The target is a RidA family protein from Gammaproteobacteria.

Target sequence: MTIDRYGLVNEPGRPCMSLALATDCWMTVCATAPERVPDVADQTRQVLDILDYYLEESGVSMDDGLLTAMVWLKDITDYAAMNDVWNDWIGERSAPVRCCLQANMARPEMLVEIKLIAAR

Starting binder sequence: SLIERHEAEAEEAFDNGINLEELKALFKAQFKELLQSPDAEPGDLSRLRRLYFRLKKAVKAREAAQ

The predicted pose of the binder on its target:
């Protein structure tokens, strides 16, 4: 079994981690918005663009490969605005299993964080 | 822009009768090129994905009518 790792972080002051990794059968990726504007829709678009990058790098089907998603929101009243961006991004894909929770985020300007697991 | 060229190429391919398998291959190549481009802007992937789903629906409808 080969494990491909992407987006390695190894910098002073940041946690050591991979942004994404893939095995022979599945991949996982997690992201927050690099530009922390105070707009959950904008941050969600940024996150989903990062997820798209690693989904394509891992060879995940454009139509039907998403398995599960975990969504964390700083403020649950942002649920509808995040969902509008999410539903547009899902498009005609087979939708994954999803949970969405309010959480204290690692940084105060983080409005949303999303983790995916997908088949490859 | 690269996204505009991709959009035009995909629309032309649709007009020329691309089938579903060829459409998937075209968009896979376009996504790869866009992901590797230093000129890609925020949201370009989302634009390309929305176009893919729109044309996929149209190709399937055209093939079902045959």

All structures and effects on binding described here are computed predictions, not laboratory measurements.

What does R49E, a charge reversal in the binder's third helix, do?

Result: It is predicted to destabilize the complex. Binder Arg49 forms a salt bridge with target Asp52, although it also lies near the positive target Arg93. With glutamate, the binder has no reliable placement, probably because attraction to Asp52 turns into repulsion.

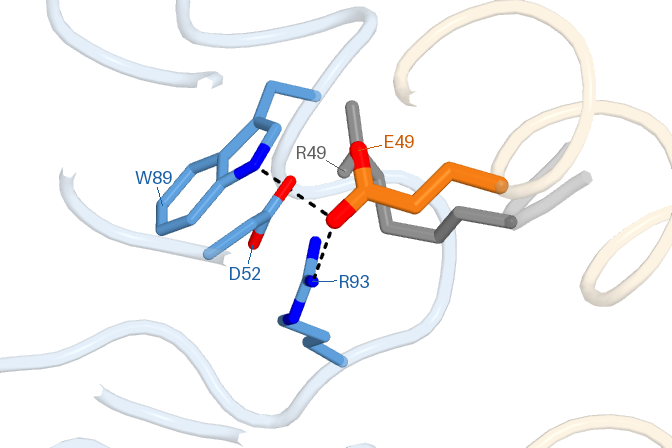
R49E, with the old side chain in gray, the new one in orange, and target Asp52, Trp89 and Arg93 in blue. Only one of the repeated predictions is pictured each time, with dashes for its possible hydrogen bonds; the text follows the consensus of the predictions, so the two can differ.

How does the binder fare with K28R+P42K+R47E?

Result: This variant is superior by the score and becomes the parent sequence. In helix 2, Lys28 only grazed the target, whereas Arg28 forms a salt bridge with target Glu56, rests against Gly59 and hydrogen bonds to the Val60 backbone. In the binder's loop, Lys42 trades proline's faint contact with target Asp49 for a salt bridge to Asp42. Position 47 makes no lasting contact either way. The new bridges plausibly help, but no mutation is tested alone.

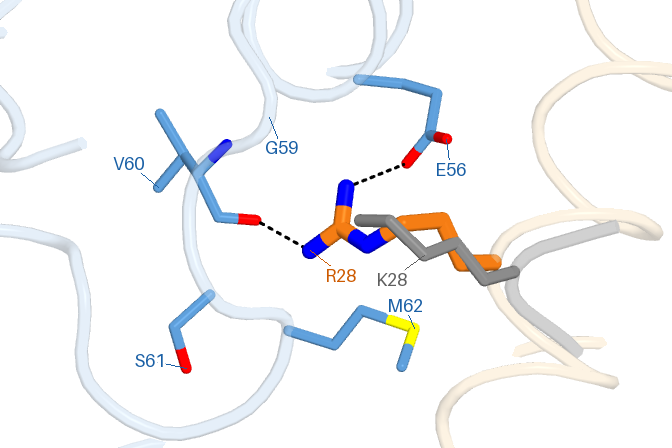
K28R beside target Glu56, Gly59, Val60 and Met62.

What happens when L35F puts an aromatic ring in helix 2?

Result: The variant is inferior by the score. Binder Leu35 nestles against target Asp52, Tyr53 and Glu56. Phenylalanine leaves the binding arrangement uncertain, suggesting that a broad, rigid ring fits this spot less well.

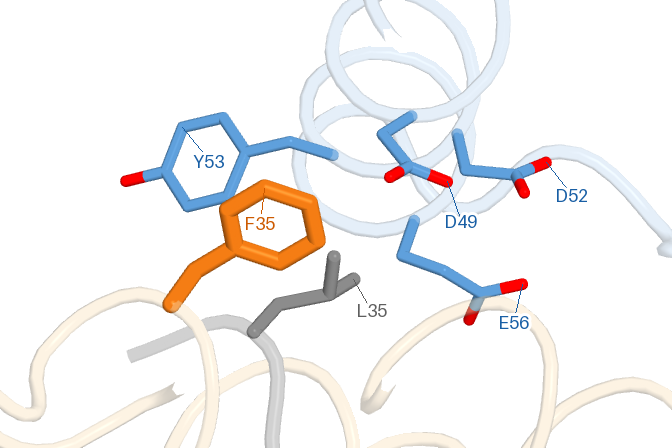
L35F among target Asp49, Asp52, Tyr53 and Glu56.

What about F14Y+R28K+Q36E?

Result: Together they are predicted to destabilize the complex, and no clear binding mode emerges. Binder Phe14, in helix 1, had no stable target contact. The other mutations remove Arg28, with its bridge to target Glu56, and put an acid where Gln36 hydrogen bonded to target Glu57. Either could be responsible.

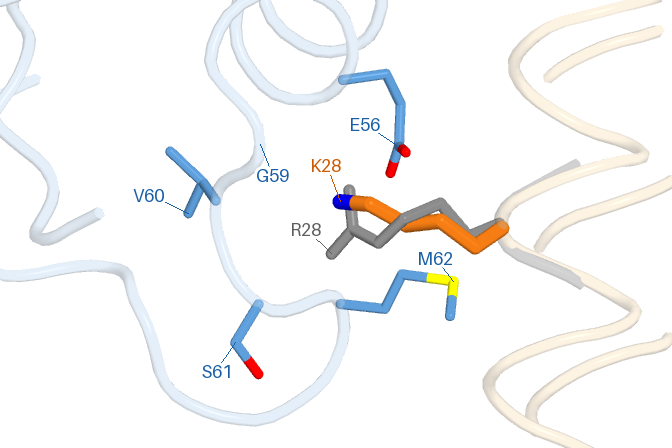
R28K with target Glu56, Gly59, Val60 and Met62.

How does F31M, one hydrophobic residue for another, turn out?

Result: By the score, it is inferior to the parent sequence. Phe31, in binder helix 2, lies against target Glu56 and Met62. Flexible methionine may supply less of a packing surface than the ring, though its own contacts cannot be assigned with confidence.

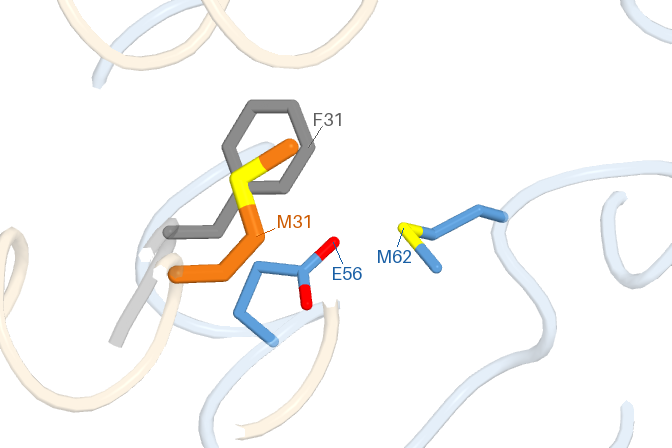
F31M next to target Glu56 and Met62.

What follows from Q36P+F53D?

Result: The pair is predicted to destabilize the complex greatly. Binder Gln36 hydrogen bonded to target Glu57, while Phe53, in helix 3, leaned on target Glu92 and Arg93. Proline can disrupt a helix and aspartate cannot pack like a ring, so both may contribute to the binder's lack of a settled position.

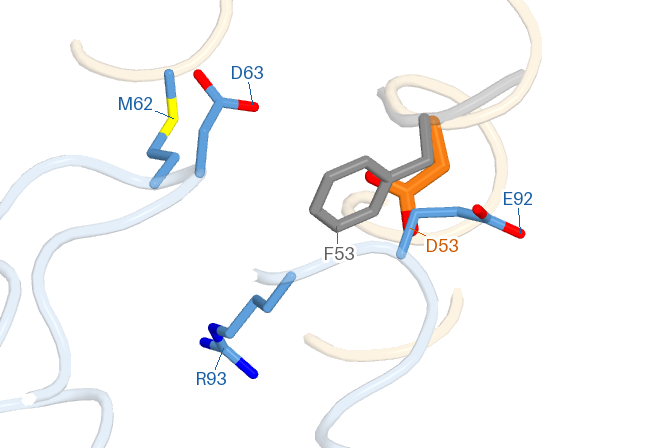
F53D overlaid on the earlier design's pose, with target Met62, Asp63, Glu92 and Arg93.

And R50Y+F53K, both in helix 3?

Result: This variant is far inferior by the score, with no dependable docking. Tyrosine cannot reproduce the salt bridge from binder Arg50 to target Asp88, and lysine replaces the ring that covered target Glu92 and Arg93. The two costs cannot be separated here.

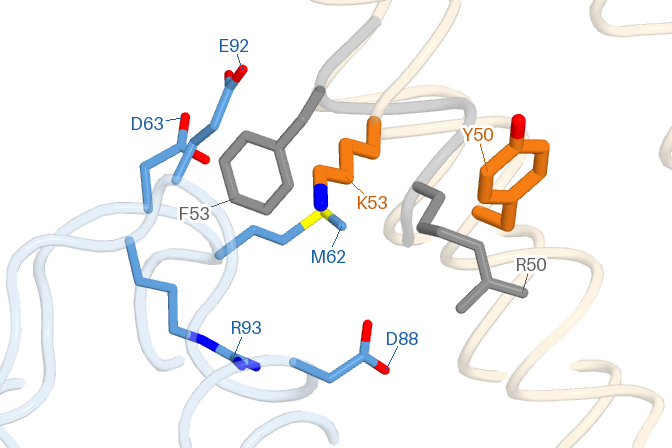
R50Y+F53K near target Asp63, Asp88, Glu92 and Arg93.

What does F53D do on its own?

Result: It is predicted to destabilize the complex severely, so the earlier proline is not needed for a large loss. The binder's placement is again unresolved. Losing the ring's packing against target Glu92 and Arg93 is a likely cause, perhaps compounded by adding an acid near Glu92.

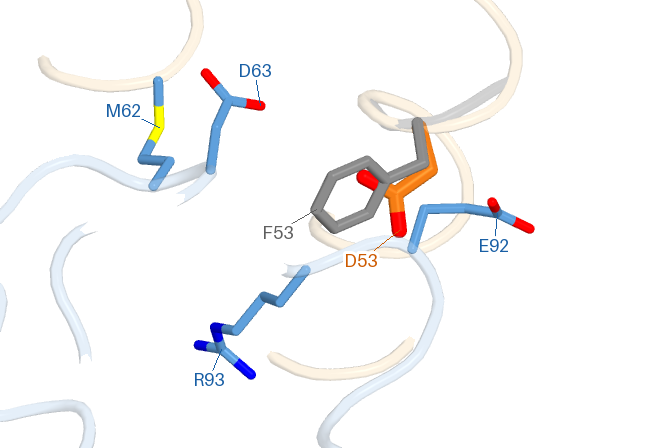
F53D alone, laid onto the earlier design's pose beside target Met62, Asp63, Glu92 and Arg93.

How does helix 2 respond to F31W+L35M?

Result: The score rates the variant inferior. Binder Phe31 and Leu35 together covered target Asp52, Tyr53, Glu56 and Met62. Their replacements are still hydrophobic but give no trustworthy fit, hinting that shape matters at one or both positions.

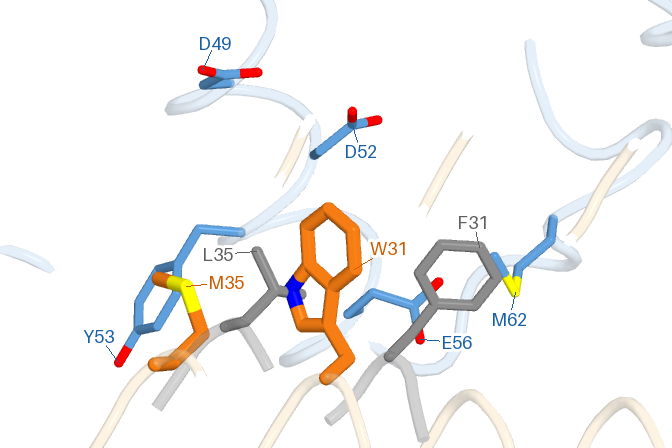
F31W+L35M facing target Asp52, Tyr53, Glu56 and Met62.

What is the effect of K32R?

Result: It is about level by the score, and the parent sequence stays. Binder Lys32 rests against target Glu56, and arginine makes this a salt bridge. Binder Arg28 already pairs with that glutamate, which may be why another partner adds little.

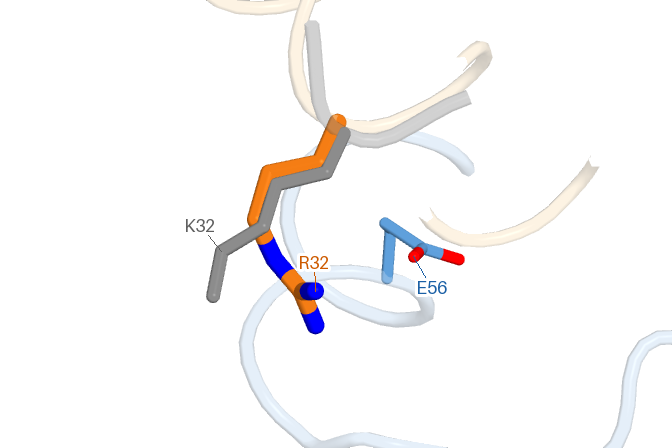
K32R alongside target Glu56.

Where does L45H+R49V lead?

Result: It is predicted to destabilize the complex sharply, leaving no well-defined interface. Binder Leu45, in helix 3, only brushed target Asp49 and Asp52, while binder Arg49 bridged to Asp52. Losing that bridge would fit the R49E result, but the histidine may also matter.

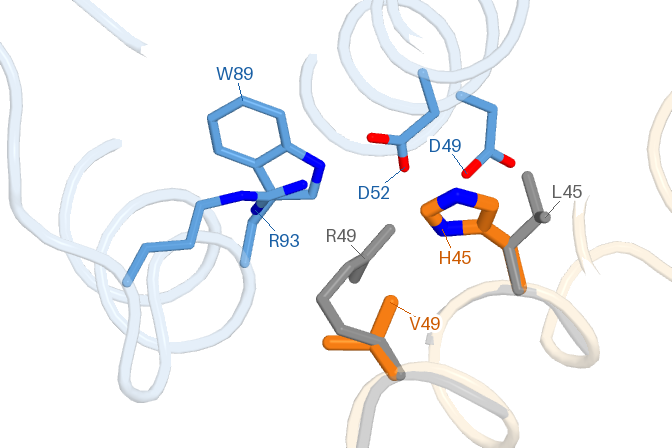
L45H+R49V superimposed on the earlier design's pose, with target Asp49, Asp52, Trp89 and Arg93.

What happens with L45A?

Result: The mutation is predicted to stabilize the complex greatly and enters the parent sequence. Leucine skimmed target Asp49 and Asp52, and alanine hardly reaches Asp52, so the gains appear elsewhere. Binder Arg28 now packs against target Glu56, binder Arg49 hydrogen bonds to the backbone of target Trp89, and binder Lys57 regains its starting salt bridge to target Glu92. A smaller side chain may let the helices seat more snugly.

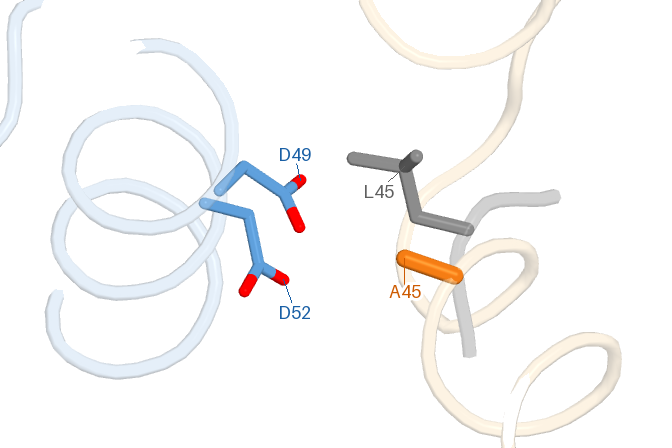
L45A opposite target Asp49 and Asp52.

How does R49D fare in this background?

Result: It is far inferior by the score. Binder Arg49 was bridging to target Asp52, bonding to the Trp89 backbone and lying along Arg93. Short, negative aspartate seems unable to stand in, and no convincing complex is modelled.

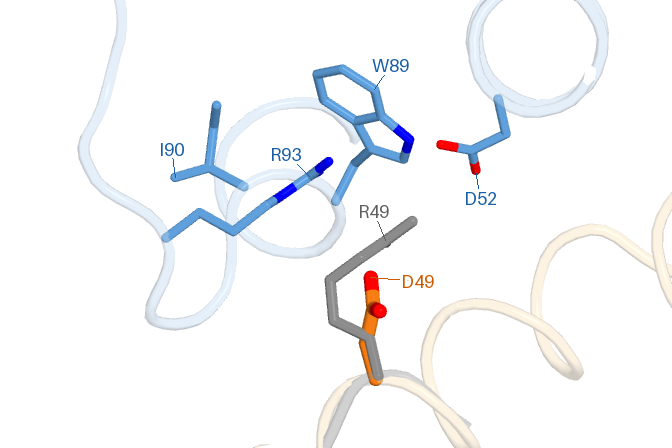
R49D with target Asp52, Trp89, Ile90 and Arg93.

What comes of R28T+F31E+F53E?

Result: These mutations are predicted to destabilize the complex heavily. The binder gives up Arg28's links to target Glu56, Gly59 and Val60, Phe31's contact with target Met62, and Phe53's with target Asp63, Glu92 and Arg93. Its position becomes uncertain, plausibly through both lost contacts and new acids facing an acidic surface.

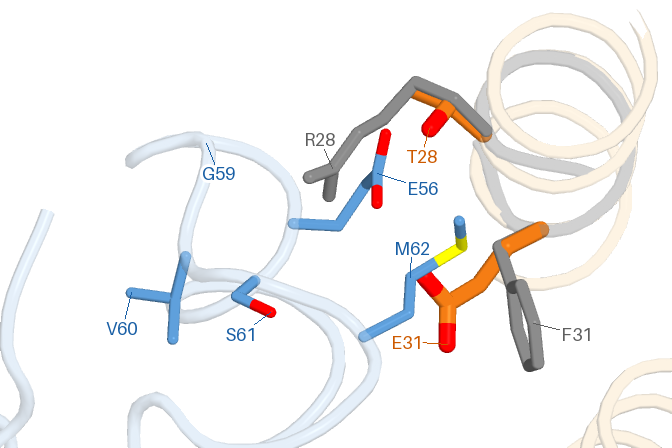
R28T and F31E near target Glu56, Gly59, Val60 and Met62.

What does an extra methyl group, through S46T, do in helix 3?

Result: The variant is superior by the score and is carried forward. Binder Ser46, hydrogen bonded to target Asp49 at the start, by now only grazes target Asp88 and Trp89. Threonine packs against Asp88, perhaps filling a small gap, and binder Arg28 gains contact with target Met62.

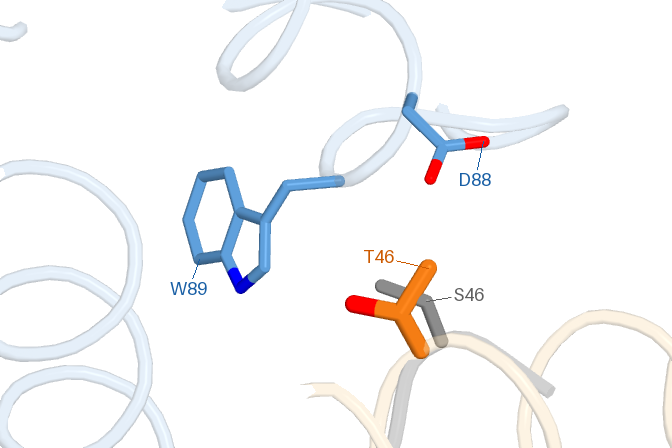
S46T beside target Asp88 and Trp89.

How about F31N?

Result: It is predicted to destabilize the complex strongly. Binder Phe31 sat against target Met62, and with asparagine no reliable arrangement appears. As methionine also lost ground here, the ring's size and shape probably matter along with its hydrophobicity.

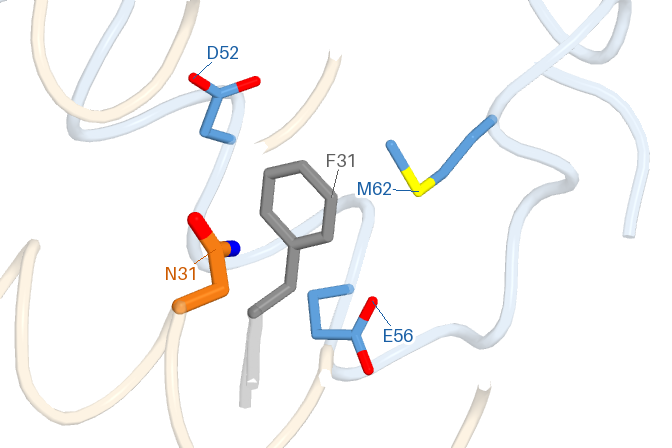
F31N with target Asp52, Glu56 and Met62.

What is the outcome of E41R+R50K?

Result: The pair is predicted to stabilize the complex and joins the parent sequence. In the binder's loop, Glu41 had no persistent contact, and Arg41 lightly touches target Asp49. Lys50 keeps arginine's salt bridge to target Asp88, while binder Glu47 comes near that same acid, a possible repulsion. These contacts do not clearly explain the gain, though a more positive binder may suit this acidic site.

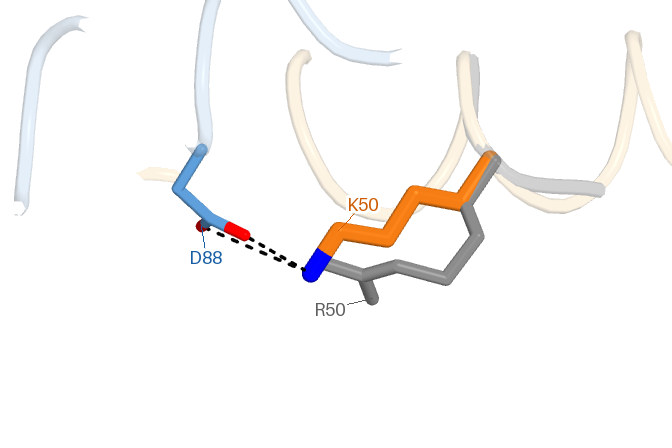
R50K next to target Asp88.

What does F53E+K57L do to helix 3's contacts?

Result: The variant is far inferior by the score and cannot be placed with confidence. Binder Phe53 lay against target Asp63, Glu92 and Arg93, and binder Lys57 bridged to Glu92. Both losses may count, and the first echoes F53D.

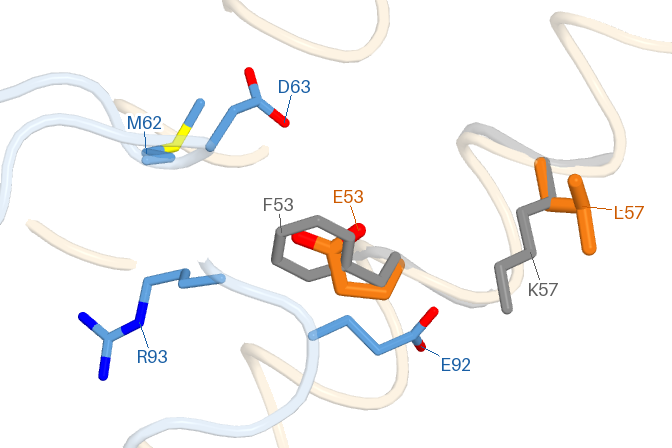
F53E+K57L laid onto the earlier design's pose, with target Met62, Asp63, Glu92 and Arg93.

The best design overall carries K28R+E41R+P42K+L45A+S46T+R47E+R50K. It is far superior to the start by the score, and its interface is predicted with confidence.

Final binder sequence: SLIERHEAEAEEAFDNGINLEELKALFRAQFKELLQSPDARKGDATELRKLYFRLKKAVKAREAAQ

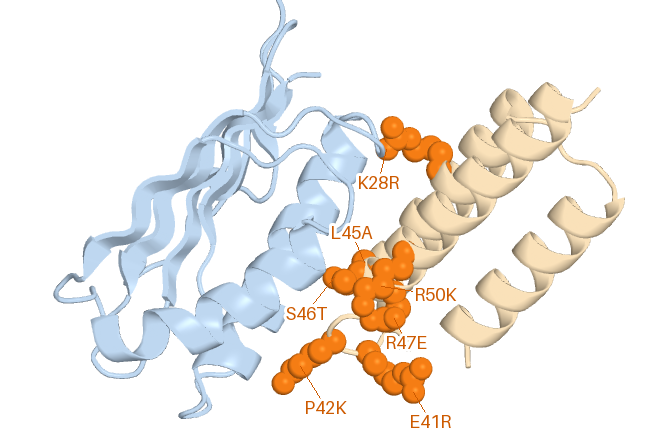
The final complex, with the target in pale blue, the binder in pale orange and side chains that differ from the start as orange spheres.

For this acidic site, the predictions favor a binder that surrounds well-fitted hydrophobic residues with positive charges. Binder Arg28 and Arg49 pair with target Glu56 and Asp52 while also hydrogen bonding to the target backbone. Binder lysines supply the other salt bridges: Lys24 and Lys56 to Asp63, Lys42 to Glu35 and Asp42, Lys50 to Asp88, and Lys57 to Glu92.

For packing, they favor binder Phe31 on target Met62, which binder Phe27 and Tyr52 also contact, binder Leu35 against target Tyr53, and binder Phe53 across target Asp63, Glu92 and Arg93. Binder position 45 does best with a small alanine, and position 46 with threonine. The predictions argue against acids at binder positions 49 and 53, against replacing the ring of Phe31 with a polar or flexible side chain, and against extra bulk at position 35.